Biochemist: The target is a protein-tyrosine-phosphatase: MVRVLFVCLGNICRSPMAEAIFRKIVDDENLSDKIHVDSAGTGSWHVGAPPHEGTRHILDEKNISYEGQIARQVHVGDWDTFDYIIAMDDQNMKDLNKIQQEDKHVVVRKLMDFVEHPKEINVPDPYFTGDFNYTYELVSNGCQHLLQHIKEQHHLN

The starting nanobody, numbered sequentially along its chain, is: AVQLQASGGGFVQPGGSLRLSCAASGFTVSDYAMGWFRQAPGKEREFVSAIFGSDGYTYYADSVKGRFTISRDNSKNTVYLQMNSLRAEDTATYYCAANDDGGGFHVGGIQYWGQGTQVTVSS

Computed backbone of the complex, before any changes:
Amino acid sequence: MVRVLFVCLGNICRSPMAEAIFRKIVDDENLSDKIHVDSAGTGSWHVGAPPHEGTRHILDEKNISYEGQIARQVHVGDWDTFDYIIAMDDQNMKDLNKIQQEDKHVVVRKLMDFVEHPKEINVPDPYFTGDFNYTYELVSNGCQHLLQHIKEQHHLN
Amino acid sequence: AVQLQASGGGFVQPGGSLRLSCAASGFTVSDYAMGWFRQAPGKEREFVSAIFGSDGYTYYADSVKGRFTISRDNSKNTVYLQMNSLRAEDTATYYCAANDDGGGFHVGGIQYWGQGTQVTVSS
Repeated sequence: MVRVLFVCLGNICRSPMAEAIFRKIVDDENLSDKIHVDSAGTGSWHVGAPPHEGTRHILDEKNISYEGQIARQVHVGDWDTFDYIIAMDDQNMKDLNKIQQEDKHVVVRKLMDFVEHPKEINVPDPYFTGDFNYTYELVSNGCQHLLQHIKEQHHLN
Repeated sequence: AVQLQASGGGFVQPGGSLRLSCAASGFTVSDYAMGWFRQAPGKEREFVSAIFGSDGYTYYADSVKGRFTISRDNSKNTVYLQMNSLRAEDTATYYCAANDDGGGFHVGGIQYWGQGTQVTVSS
């Protein structure tokens, strides 16, 4: 089982969007028994909340389920549980480094690091921009490249 | 009644500093997302900085990161914006903003606006 954790600031906009999209494409390729996905936030402000209304709206339009997704804060035990911890931007990476444990076998990278020639190196936070469509475009593309990378690295073709 | 009173604007030379204050009444600043937007003449109002929750997490627009610092004094129910290394493009009316986080911290999601304070950076 390959375990993937998406991380953003509040776990209501970007990381729950990535979780839902990634779960969908994993299911579409019949890999649900081999790849597990979750999301968390570096901050605690929204703990217990469902995905933001803007994220839910985009996912509803694309017929992608977010059922059962509840915001939680990332914790040190996530480095024991997950094989991939995927951040959305440079600030998320800085915050993760503050709690990251040495000697763990976890790949900690930004989502757009998996995209060749990305439009953005950081996924913009629509909580502050208001533009959920642009964030969806970047996250969807990043998730497809991430899945391809995982399939190659873990021989899941 | 909820009120946000912004102050501390003025005229300053490029490279100078100003500190804006936003005194809140009608709610506790640590229970809300608080922050600053700015609007230059003929331009859209844009996000500058925000401070969140009881732990005081801070976030900045890329254009001001490293130069501006947002902070909060809960005993005075006041949010501050320390603006250093000011540039001509920082000239704008600065607005204090607050919401209970229902709509997000962007112009369309803000619940309460202050009246604004003018910052002019000119040689």

Structural biologist: All structures and binding outcomes here are computed, not measured.

Biochemist: The first candidate changes the binder's glycine 53 to isoleucine and glycine 103 to serine. Does it outperform the starting design?

Structural biologist: No, it is predicted to underperform. Gly53 in CDR2 grazes the target's Trp45, and Gly103 in CDR3 grazes its His52. With both replaced, the binder cannot be placed reliably, and neither substitution can be blamed alone.

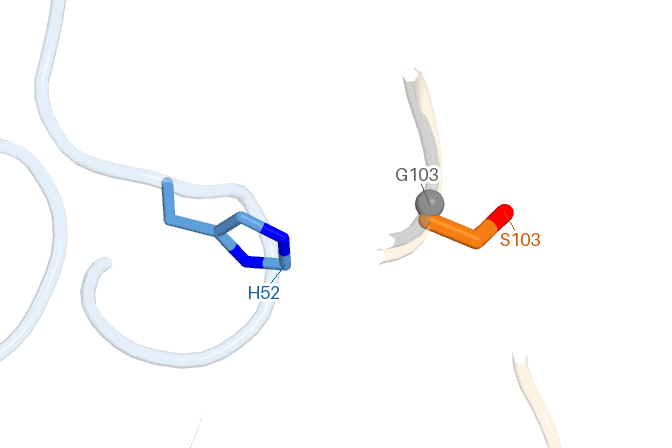
Glycine 103 to serine, with the old residue in gray, the new in orange and the target's His52 in blue. Here and below, any dashes link polar atoms that lie close in one sampled model; the description keeps to bonds found in a majority of the models.

Biochemist: Evaluate tyrosine 32 to phenylalanine: better, worse or equivalent?

Structural biologist: Equivalent, by prediction, so tyrosine stays. Neither ring makes lasting contact with the target from this CDR1 position. The binder's Tyr59 gains contact with the target's Leu9, without evident benefit.

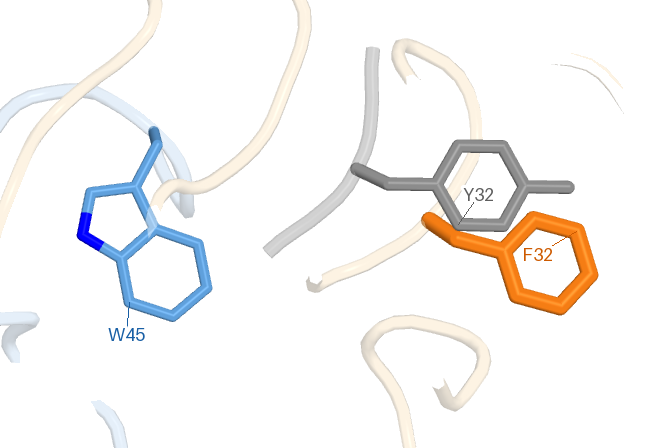
Tyrosine 32 to phenylalanine, with the target's Trp45.

Biochemist: I need a binder at least as good as the starting one. Does glycine 104 to glutamate clear that bar?

Structural biologist: No, its predicted binding falls short. Gly104 in CDR3 brushes the target's His52 and Tyr127, while the glutamate version has no dependable binding arrangement. The loop may need glycine's small size or flexibility.

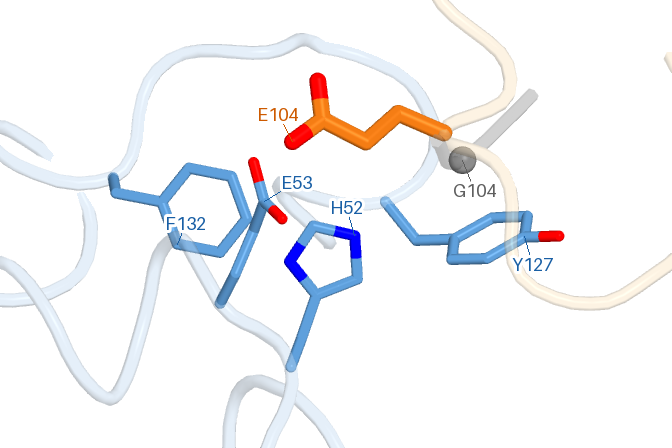
Glycine 104 to glutamate, with the target's His52, Glu53, Tyr127 and Phe132.

Biochemist: Should phenylalanine 52 to tryptophan go into affinity maturation?

Structural biologist: No, it is expected to undermine binding. Phe52 in CDR2 rests against the target's aromatic Trp45, Tyr127 and Phe128. With tryptophan, the binder's placement becomes uncertain, perhaps because the larger ring cannot fit among them.

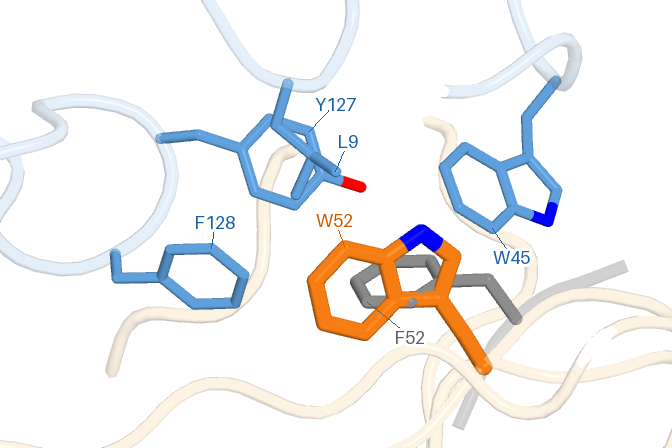
Phenylalanine 52 to tryptophan, with the target's Leu9, Trp45, Tyr127 and Phe128.

Biochemist: Is it correct that phenylalanine 105 to leucine outperforms the starting design?

Structural biologist: No, it underperforms in the predictions. Phe105 in CDR3 lies against the target's Tyr127 and Phe128 and shares a backbone-to-backbone hydrogen bond with Tyr127. Leucine yields no convincing complex, suggesting that a flat ring matters beyond being hydrophobic.

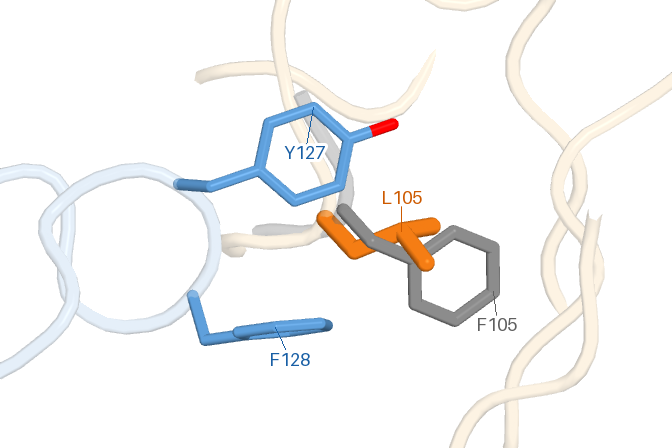
Phenylalanine 105 to leucine, with the target's Tyr127 and Phe128.

Biochemist: How does aspartate 101 to leucine rate: better, worse or equivalent?

Structural biologist: Better in predicted binding, making it the best design so far. Asp101 in CDR3 touches the target's His46 and hydrogen-bonds to its Tyr127. Leu101 gives up the His46 contact and makes a backbone hydrogen bond to Tyr127. That link needs no carboxylate, so removing the charge may save the cost of stripping water from it.

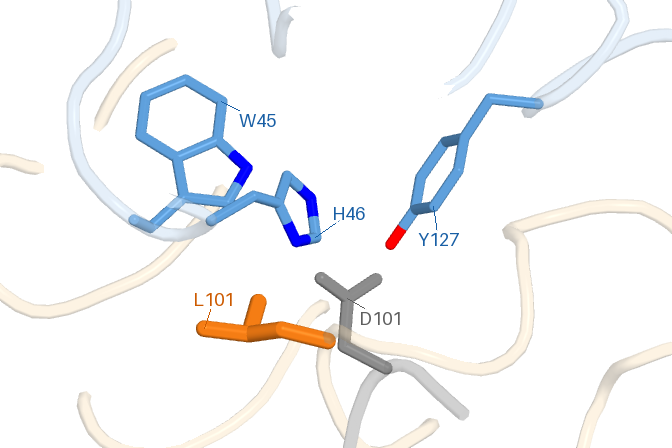
Aspartate 101 to leucine, with the target's Trp45, His46 and Tyr127.

Biochemist: Keeping Leu101, does glycine 103 to serine with histidine 106 to tyrosine at least match the best design so far?

Structural biologist: Yes, it is predicted to surpass it, and both CDR3 substitutions carry forward. Ser103 makes a backbone hydrogen bond to the target's His52, which glycine only skims. His106 contacts the target's Phe128, Thr129 and Gly130, and Tyr106 keeps the latter two. The binder's Phe52 also loses contact with the target's Tyr127. The new bond may help, but the credit cannot be divided.

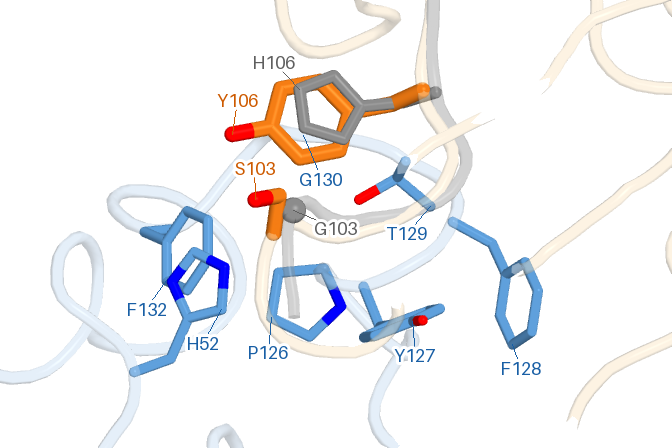
Histidine 106 to tyrosine and glycine 103 to serine, with target residues including His52, Thr129 and Gly130.

Biochemist: Does tyrosine 106 to phenylalanine belong in affinity maturation?

Structural biologist: No, predicted binding is far worse. Both rings sit against the target's Thr129 and Gly130, so the contacts don't explain the drop. Only the hydroxyl differs, which suggests that a polar tip matters here.

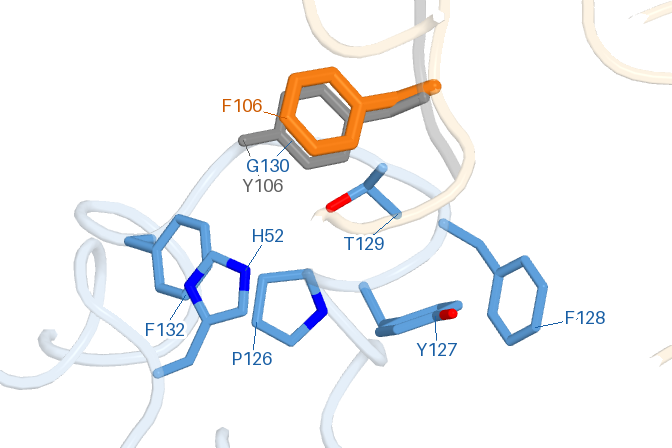
Tyrosine 106 to phenylalanine, with target residues including Thr129, Gly130 and Phe132.

Biochemist: Would tyrosine 106 to valine outperform the best design so far?

Structural biologist: No, it is expected to bind far less well. Valine only brushes the target from Pro126 to Gly130, and the binder's Ser103 loses its bond to the target's His52. New contacts from the binder's Ala50, Phe52 and Tyr57 to the target's Phe128, Leu9 and Gln91, respectively, don't compensate. Valine probably lacks both tyrosine's reach and its useful polarity.

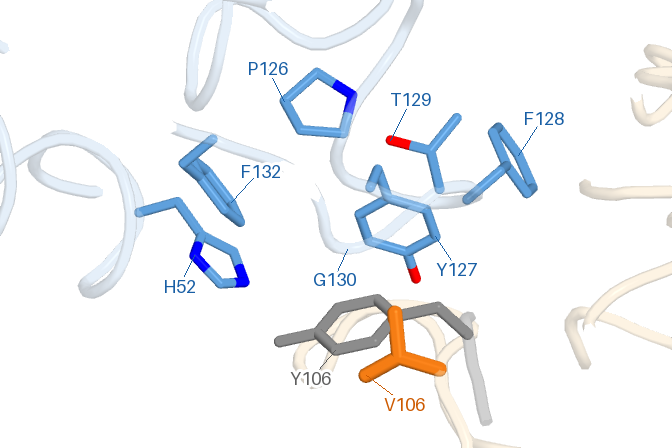
Tyrosine 106 to valine, with target residues including His52 and Pro126 through Gly130.

Biochemist: Evaluate glycine 109 to alanine: better, worse or equivalent?

Structural biologist: A better binder as modelled, so Ala109 is kept. Neither residue steadily touches the target, leaving the gain unexplained by contacts. Alanine restricts backbone motion and might steady CDR3.

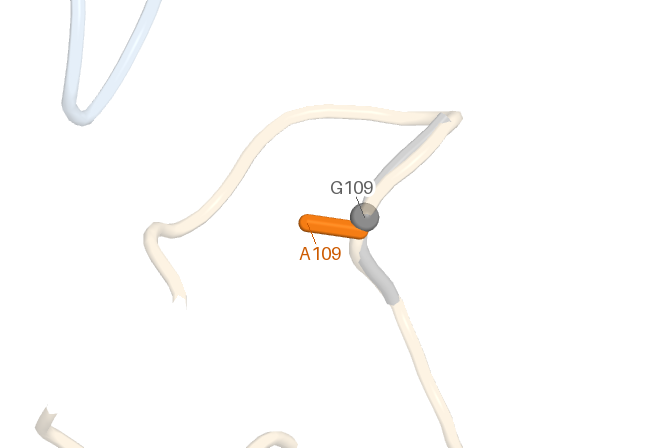
Glycine 109 to alanine, with no target residue near enough to draw.

Biochemist: With that as the bar, does aspartate 55 to isoleucine clear it?

Structural biologist: No, it is predicted to fall far short. In the best design so far, Asp55 in CDR2 leans on the target's Trp45 and hydrogen-bonds to it. Isoleucine loses both interactions, although the binder's Phe52 regains the target's Tyr127. Tryptophan's ring NH can donate a hydrogen bond, so the site probably favors an acceptor.

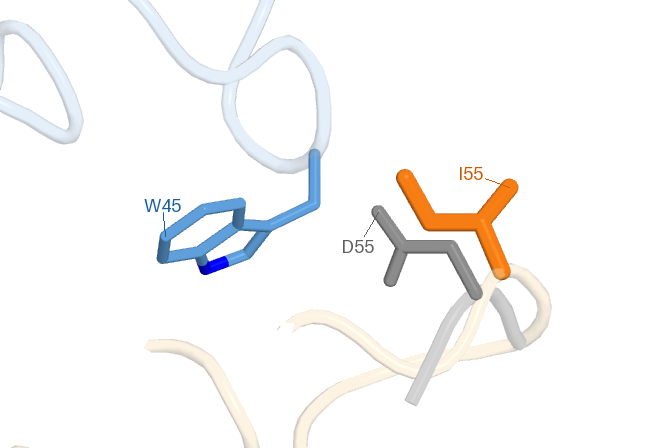
Aspartate 55 to isoleucine, with the target's Trp45.

Biochemist: Should serine 54 to glutamate go into affinity maturation?

Structural biologist: It is optional, since computed binding is about the same, and serine stays. Neither side chain engages the target consistently from this CDR2 position, which may be why the charge is tolerated.

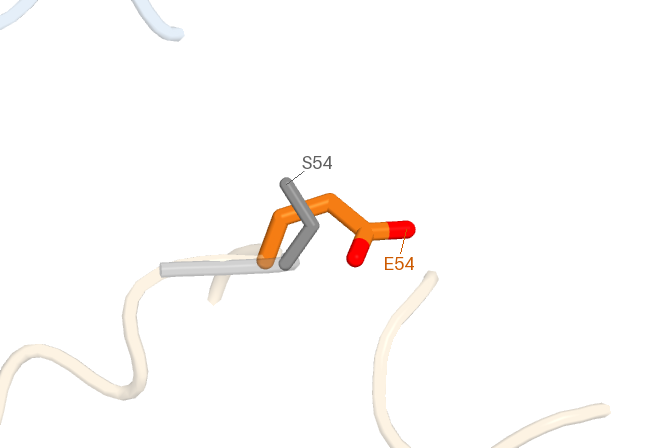
Serine 54 to glutamate, with no target residue near enough to draw.

Biochemist: Is it fair to say that asparagine 99 to serine outperforms the best design so far?

Structural biologist: Yes, it does in the predictions, and Ser99 carries forward. Neither residue has a stable target contact to account for this. The smaller side chain may suit the fold of CDR3.

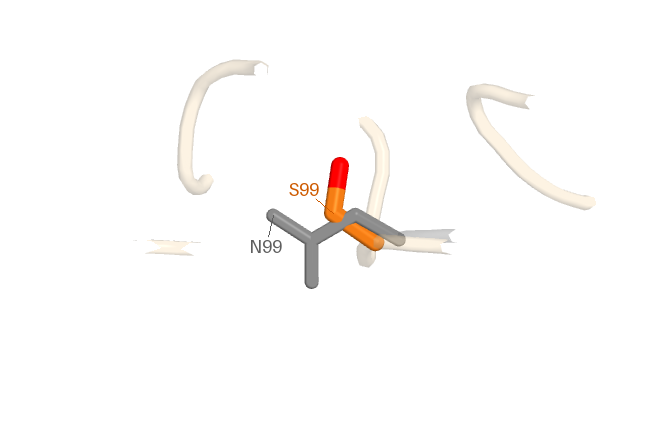
Asparagine 99 to serine, with no target residue near enough to draw.

Biochemist: Is changing leucine 101 to aspartate, its original residue, better, worse or equivalent?

Structural biologist: Far worse in predicted binding. The backbone hydrogen bond to the target's Tyr127 survives, so it cannot explain leucine's advantage. However, the binder's Asp55 loses its bond to the target's Trp45, and the binder's Tyr106 loses a contact it has acquired with the target's Phe132. A charge here may unsettle the wider interface.

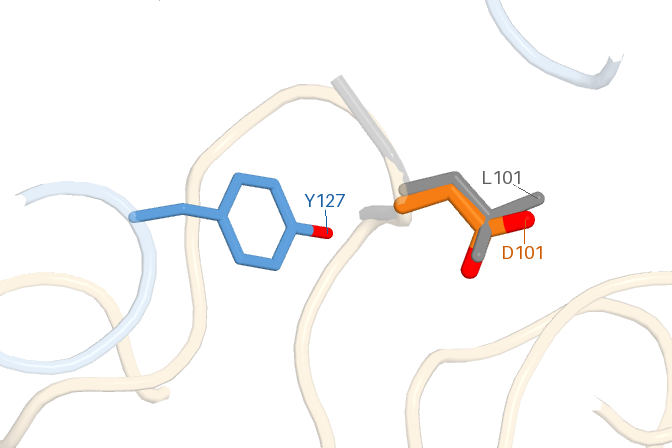
Leucine 101 to aspartate, with the target's Tyr127.

Biochemist: Is a candidate with aspartate 55 to glutamate and tyrosine 59 to methionine at least as good as the best design so far?

Structural biologist: No, its modelled binding falls short. Glu55 merely grazes the target's Ser44 and Trp45, without aspartate's hydrogen bond. Met59, also in CDR2, keeps tyrosine's contact with the target's Phe128. Glutamate may be too long, but either substitution could be responsible.

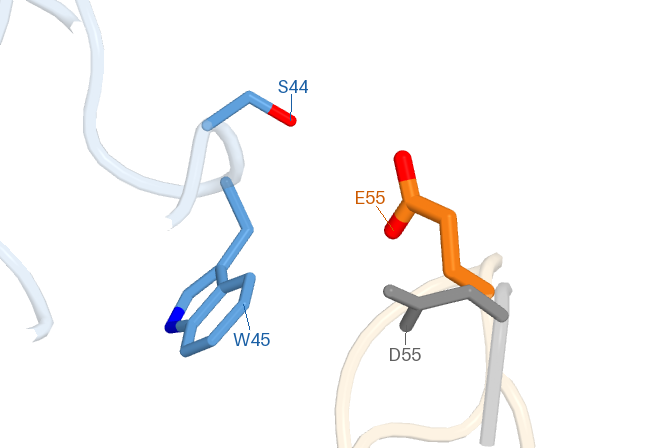
Aspartate 55 to glutamate, with the target's Ser44 and Trp45.

Biochemist: Should serine 103 to proline with tyrosine 106 to leucine enter affinity maturation?

Structural biologist: No, the pair is predicted to weaken binding greatly. Pro103 retains the backbone bond to the target's His52. Leu106 keeps the target's Gly130 but trades Thr129 and Phe132 for Phe128. The binder's Asp55 lets go of the target's Trp45, while the binder's Tyr59 picks up the target's Asp125. This fits the other replacements of Tyr106, though proline may contribute.

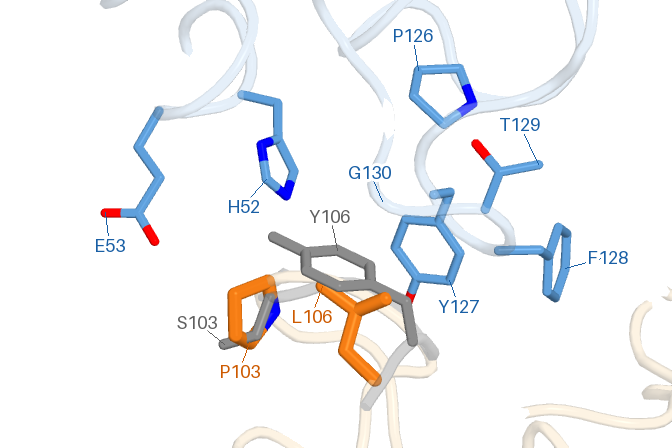
Tyrosine 106 to leucine and serine 103 to proline, with target residues including His52, Phe128 and Gly130.

Biochemist: Which design is best overall?

Structural biologist: The one carrying Ser99, Leu101, Ser103, Tyr106 and Ala109. It is predicted to bind far better than the start, with a confidently modelled interface: AVQLQASGGGFVQPGGSLRLSCAASGFTVSDYAMGWFRQAPGKEREFVSAIFGSDGYTYYADSVKGRFTISRDNSKNTVYLQMNSLRAEDTATYYCAASDLGSGFYVGAIQYWGQGTQVTVSS

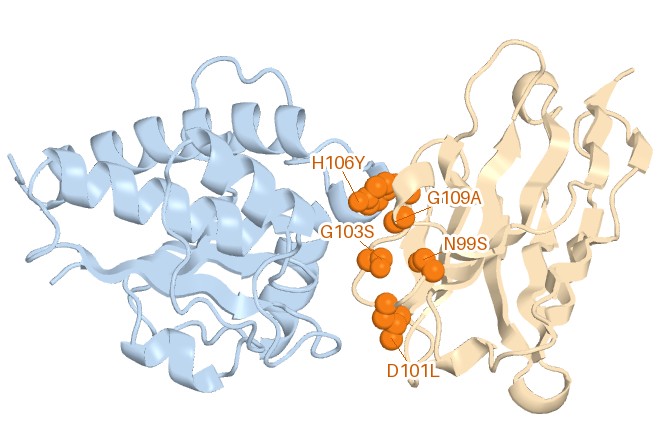
The final complex, with the target pale blue, the binder pale orange and side chains that differ from the start as orange spheres.

Biochemist: What does this target want from a binder?

Structural biologist: The predictions favor an aromatic surface around the target's Phe128, supplied by the binder's framework Phe47 along with Phe52, Tyr59 and Phe105. The binder's Phe52 and Tyr57 also cover the target's Trp45, and Tyr57 reaches the target's Leu9. A short hydrogen-bond acceptor, the binder's Asp55, completes the Trp45 site.

In CDR3, they favor uncharged Leu101 and aromatic Phe105, both with backbone bonds to the target's Tyr127, and tyrosine at 106, hydroxyl included, against the target's Thr129, Gly130 and Phe132. The binder's Ser103 bonds to the target's His52, though its separate benefit is unknown. Its Ser99 and Ala109 appear to help indirectly.

They argue against giving the binder tryptophan at 52, isoleucine at 55, aspartate at 101, glutamate at 104, leucine at 105 or a purely hydrophobic side chain at 106.